The target is a DUF1918 domain-containing protein from Streptomyces, possibly a single domain of it.

Target sequence: MATDGIRSRITVDGEEFEVVQPPDSPGSYELTWVSGRDPQYGFAFRTHPPAPLGRAELEETVRDFLAQVDPATGYIE

Starting nanobody, numbered sequentially along the chain: QVQLQESGGGLVQPGGSLRLSCAASGSSIDHTKMGWYRQPPGKQREWVATIISYGIEMYADSVKGRFAISRDNAKNTVYLQMNDLKPEDTAVYYCNARRGSVNSWGQGTQVTVSS

Every effect described here is judged from a modelled interface, so structures and outcomes alike are computed rather than measured.

The first candidate carries M58V in the binder's CDR2 and comes out behind in the prediction. In the starting design, M58 lies against target F43, T61, D64 and F65, whereas the valine variant has no reliable pose. A short, branched side chain probably cannot reach far enough into this partly aromatic patch. The starting design remains the reference.

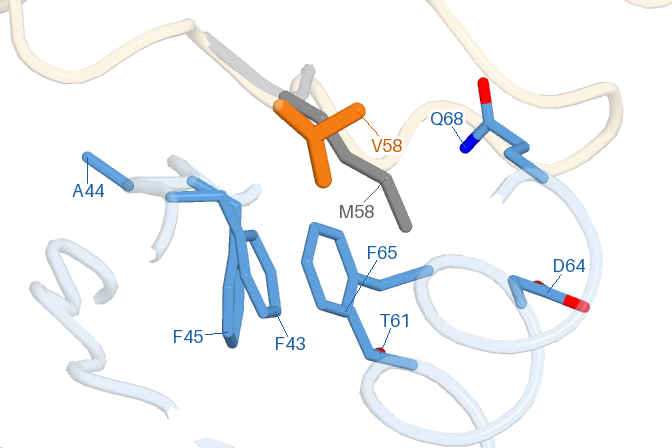
M58V, overlaid on the earlier pose, near target F43, T61, D64 and F65, with the old side chain gray, the new one orange and target residues blue. Each close-up shows one of several predicted models, with close polar atoms joined by dashes; only those that persist from model to model count as bonds in the text.

Y54K, I56V and M58F, all in CDR2, are together predicted to be strongly advantageous. F58 keeps the methionine's partners and adds target F45, plausibly because a ring fits well among the target's phenylalanines. K54 forms a salt bridge with target D64, where the tyrosine had no stable contact, and V56 rests on target F45 as the isoleucine did. Binder G55 loses its backbone hydrogen bond to target H48, while binder E57 now lies against that histidine. No single change can be credited, and all three enter the new reference.

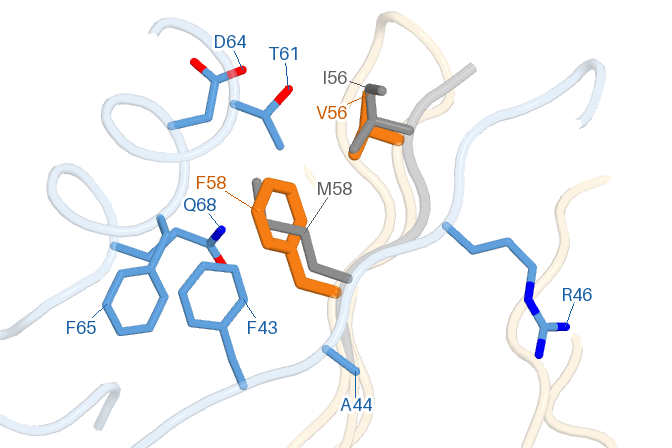
M58F and I56V with target F43, A44, R46, T61, D64, F65 and Q68.

The next candidate combines I52R, K54Y and E57Q and falls far behind in the prediction, with no dependable pose. In the reference, I52 contacts target D64, K54 pairs with its charge, and E57 engages target R46 and H48. Losing the charges at 54 and 57, or crowding position 52 with arginine, could each contribute. The changes are dropped.

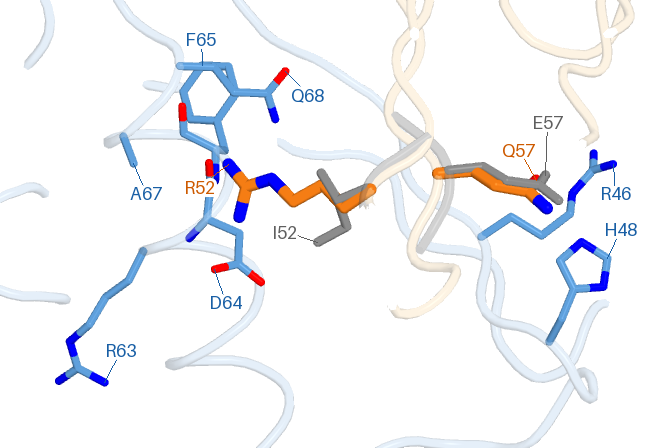
E57Q and I52R, overlaid on the earlier pose, near target R46, H48, D64 and Q68.

I52F, V56I and F58H are predicted to be severely damaging as a set, and the complex cannot be modelled with confidence. Position 52, beside target D64, gains bulk, while position 56, on target F45, regains its starting residue. Histidine at 58 keeps a ring but is more polar than phenylalanine, which may suit target F43, F45 and F65 poorly. The reference stands.

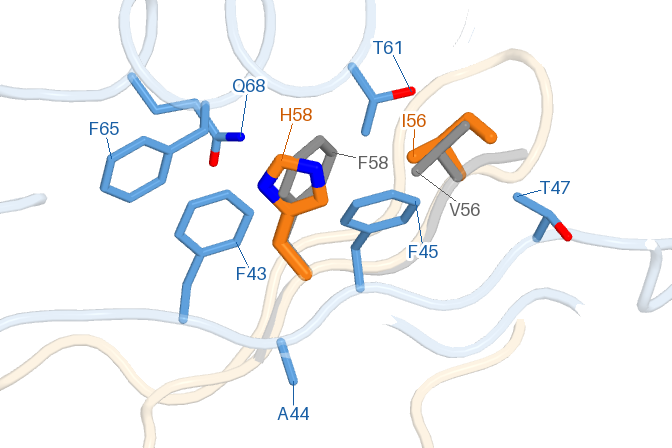
F58H and V56I, overlaid on the earlier pose, near target F43, F45, T61 and F65.

With N103K in CDR3, the candidate comes out ahead in the prediction. The asparagine has no persistent partner, and the lysine only grazes target E77. A positive charge near this glutamate may help on an acidic target, although no salt bridge is seen. K103 is carried forward.

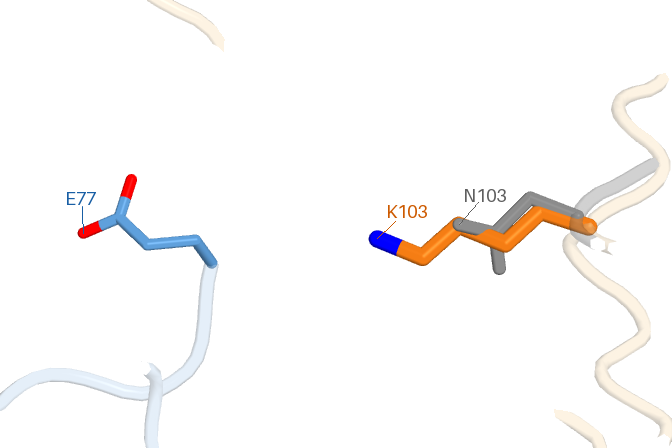
N103K beside target E77.

Pairing K33F in CDR1 with I52T in CDR2 is predicted to be advantageous. K33, salt-bridged to target D64 in the starting design, only brushes target Q68 in the reference, whereas F33 lies against both. T52 has much less contact with target D64 than the isoleucine, and binder K54 loses its salt bridge to that aspartate. The ring's broader packing may outweigh these losses, but the changes are not tested separately. Both join the reference.

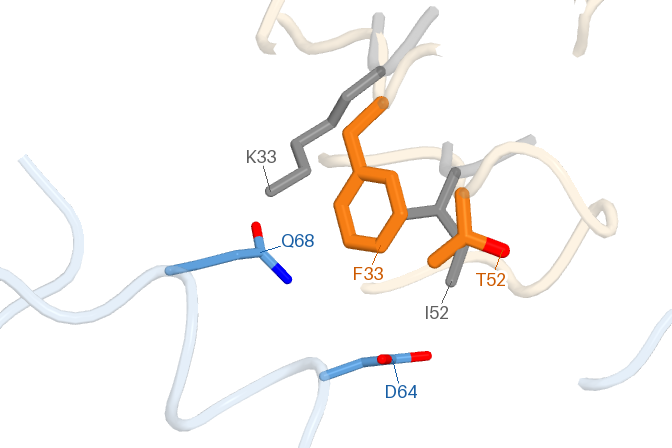
K33F and I52T with target D64 and Q68.

F33L, V56I and R98L leave the candidate far behind in the prediction. L33 retains target Q68 but loses D64, and I56 sits on target F45 as the valine does. In CDR3, R98 hydrogen-bonds to the backbone of target A67 and Q68 and lies along Q68, while leucine has no lasting contact. The loss of these bonds and the reduced packing at 33 are both plausible causes. None of the changes is kept.

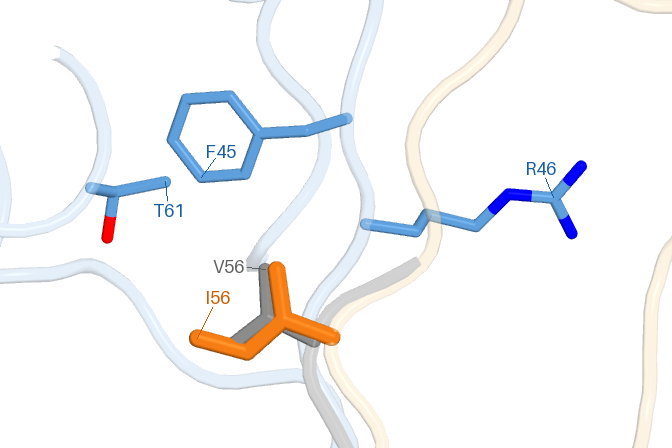
V56I with target F45, R46 and T61.

S53R, in CDR2, is predicted to be damaging and is discarded. Neither serine nor arginine contacts the target consistently, so the contacts do not explain the result.

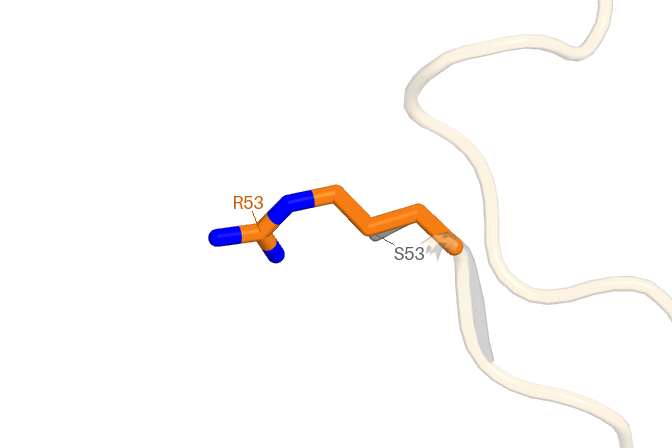
S53R, with no target residue close enough to be drawn.

A candidate with G55I, E57D and F58D comes out far behind in the prediction and has no settled pose. Aspartate at 58 puts a charge where the ring met the target's phenylalanines, close to the like-charged target D64. Aspartate at 57 shortens the side chain that forms a salt bridge with target R46 in the reference. Isoleucine may also restrict the loop at G55, which lightly contacts target R46 and H48. The reference is unchanged.

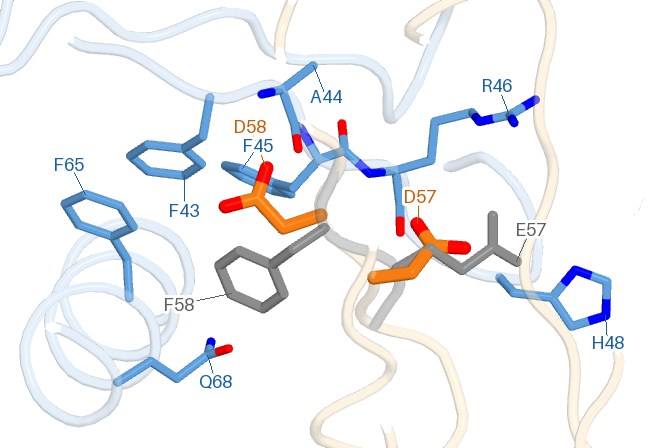
F58D and E57D, overlaid on the earlier pose, near target F43, F45, R46, H48 and F65.

For H31P in CDR1, the prediction puts the candidate ahead. Neither residue has a stable target contact, although binder E57 gains packing against target R46. Proline may stiffen the loop in a useful shape, but the contacts offer no direct explanation. P31 becomes part of the reference.

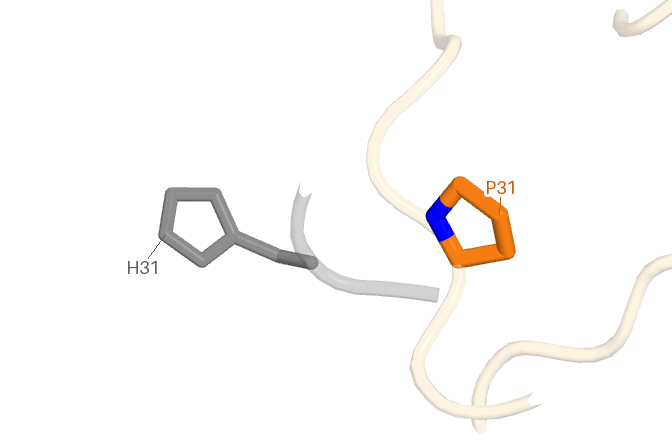
H31P, with the old binder overlaid on the new pose and no target residue close enough to be drawn.

E57I with R98Y is predicted to be highly damaging, and no trustworthy pose emerges. Isoleucine cannot reproduce the hydrogen bond from E57 to target H48, and tyrosine is a poor substitute for the arginine that bonds to the backbone of target A67 and Q68. Polar anchors in CDR2 and CDR3 are thus probably weakened at once. Neither change is retained.

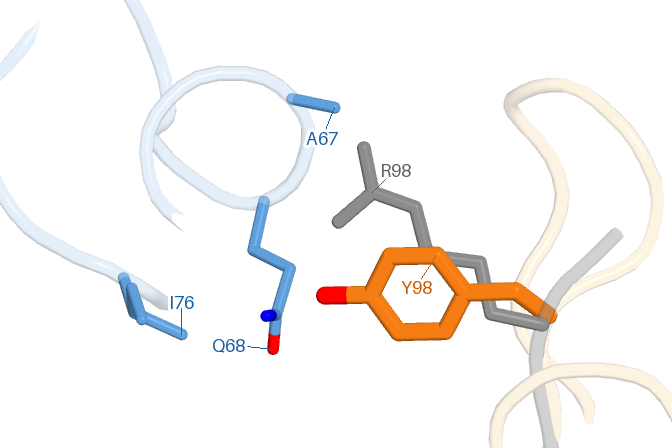
R98Y, overlaid on the earlier pose, near target A67, Q68 and I76.

The combination of T50H, G55D and R98N ends up far behind in the prediction, with its placement on the target uncertain. T50, in CDR2, hydrogen-bonds to and packs against target Q68, which R98 also holds. A bulkier histidine and a shorter asparagine may disturb both contacts, while aspartate removes the glycine's flexibility near target R46 and H48. The set is not adopted.

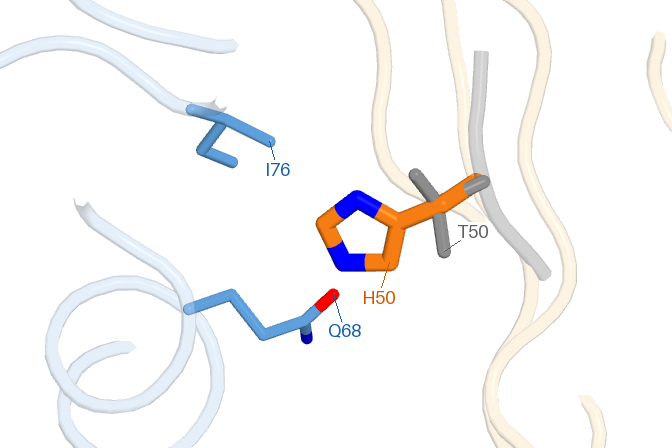
T50H with target Q68 and I76.

Together, F58M, R98L and K103R are predicted to be strongly damaging. M58 keeps target F43, T61, D64 and F65 but gives up F45, and L98 loses the arginine's hold on target A67 and Q68. R103 brushes target Q68 where the lysine brushed E77. Binder framework residue Y37 gains contact with target I76, apparently too little to compensate, and the reference stays in place.

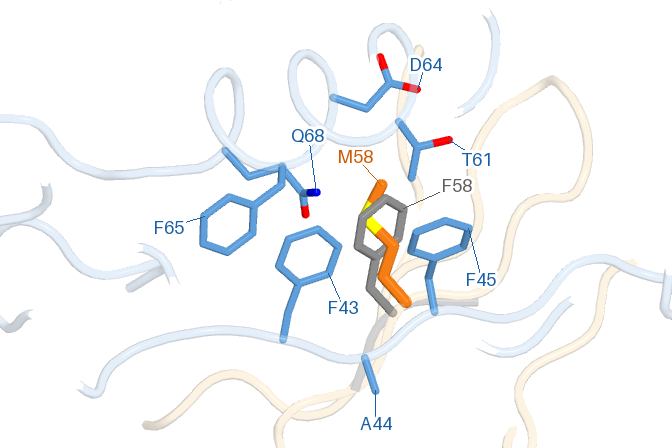
F58M with target F43, A44, F45, T61, D64, F65 and Q68.

When F33A, F58Y and R98D are combined, the candidate trails far behind in the prediction and cannot be placed reliably. Alanine removes the ring that covers target D64 and Q68, and aspartate cannot donate the arginine's hydrogen bonds. Tyrosine adds a hydroxyl among the target's phenylalanines, but its own effect cannot be read from this set. All three are set aside.

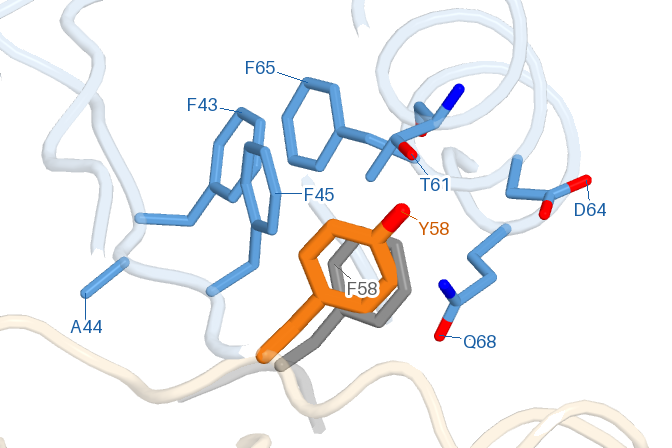
F58Y, overlaid on the earlier pose, near target F43, F45, T61, D64 and F65.

Y59I in CDR2 with R98G is predicted to be very damaging. I59 preserves the main-chain hydrogen bond to target A44, which needs no particular side chain, but G98 loses the contacts with target A67 and Q68. Elsewhere, binder F33 no longer packs against target D64, nor binder E57 against target R46. A new hydrogen bond from binder Y37 to the backbone of target E77 does not appear to offset this, and the candidate is dropped.

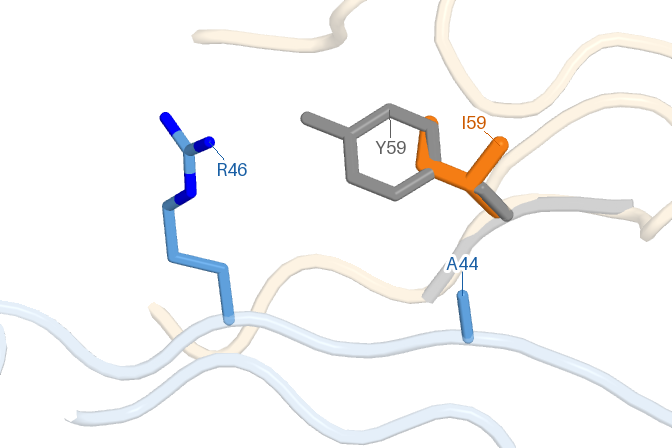
Y59I with target A44 and R46.

On its own, E57Y comes out far behind in the prediction. Tyrosine keeps the main-chain bond to target R46 and still lies against H48, but loses the packing on R46 and the hydrogen bond to H48. The glutamate side chain therefore seems to matter in itself, probably as an acidic hydrogen-bond acceptor beside the arginine and histidine. E57 stays.

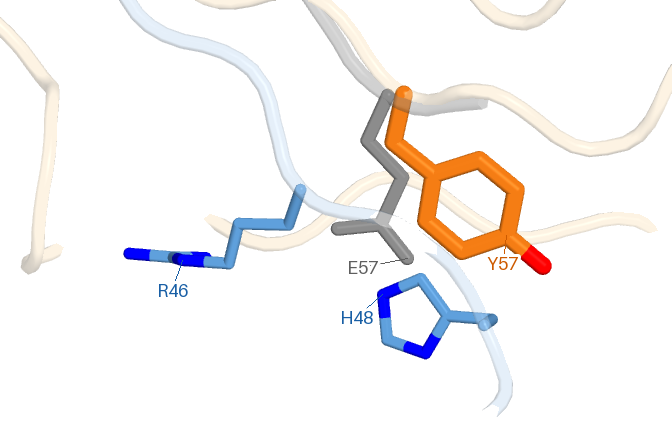
E57Y with target R46 and H48.

The candidate bearing F33H, F58L and Y59R is predicted to be severely damaging and yields no credible pose. It places a more polar ring where F33 meets target D64 and Q68, and a smaller side chain in the aromatic patch occupied by F58. Arginine at 59, whose backbone pairs with target A44 in the reference, might also repel the nearby target R46. The reference is retained.

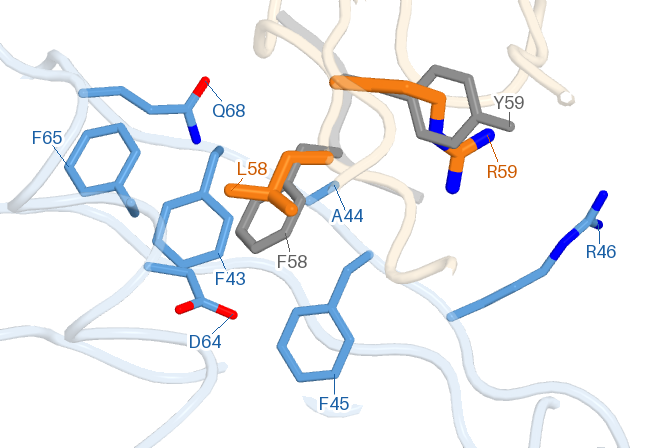
F58L and Y59R, overlaid on the earlier pose, near target F43, A44, F45, R46 and F65.

R98L alone comes out behind in the prediction and is not kept. Leucine cannot donate hydrogen bonds to the backbone of target A67 and Q68, and it also loses the packing on Q68. This isolates a contribution from R98. The setback is smaller than in the combinations containing R98L, suggesting that their other changes add to the cost.

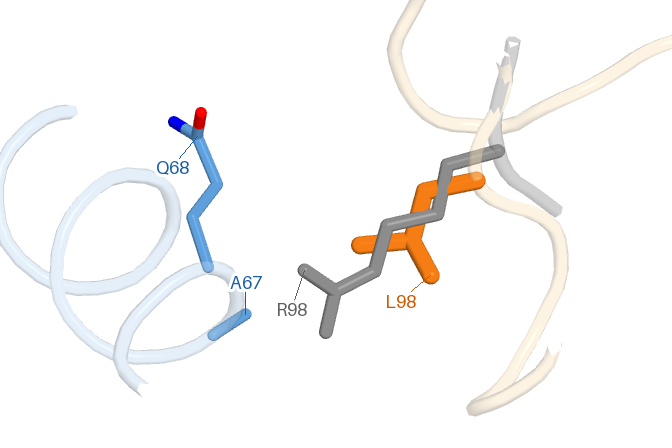
R98L with target A67 and Q68.

The best design is the reference established with H31P, which also carries K33F, I52T, Y54K, I56V, M58F and N103K. It comes out far ahead of the starting design in the prediction, with a confidently modelled interface.

Final sequence: QVQLQESGGGLVQPGGSLRLSCAASGSSIDPTFMGWYRQPPGKQREWVATITSKGVEFYADSVKGRFAISRDNAKNTVYLQMNDLKPEDTAVYYCNARRGSVKSWGQGTQVTVSS

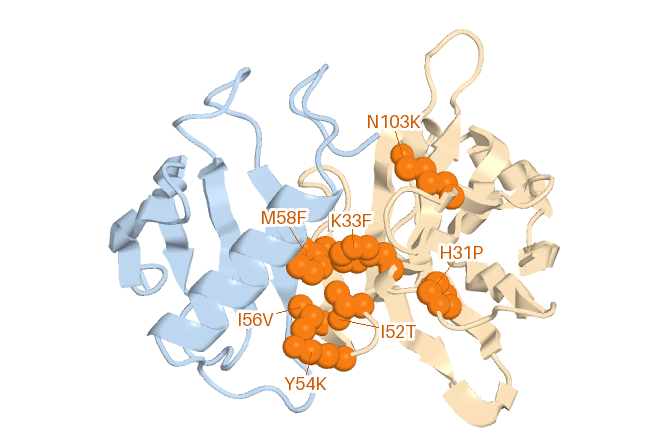
The final complex, with the target pale blue, the binder pale orange and side chains that differ from the start as orange spheres.

The predictions favor a binder whose CDR2 runs along the target strand, with main-chain bonds from positions 57 and 59 to target R46 and A44. Glutamate is preferred at 57, beside target R46 and H48. Position 58 suits a large hydrophobic side chain against target F43, F45 and F65, with phenylalanine in the best design and a small hydrophobic neighbor at 56. On the target helix, arginine at 98 bonds to the backbone of A67 and Q68, while binder F33 and T50 gather around Q68.

At the edges, binder K54 and K64 form salt bridges with target E60 and E30 in the final model, and binder W47 and Y37 rest against target F43, I76 and E77. Lysine at 103 and proline at 31 are also favored, for less evident reasons. Single changes argue against valine at 58, tyrosine at 57, leucine at 98 and arginine at 53. Polar residues at 58, smaller ones at 33 and replacements of G55 are disfavored only in combinations, so those warnings are less certain.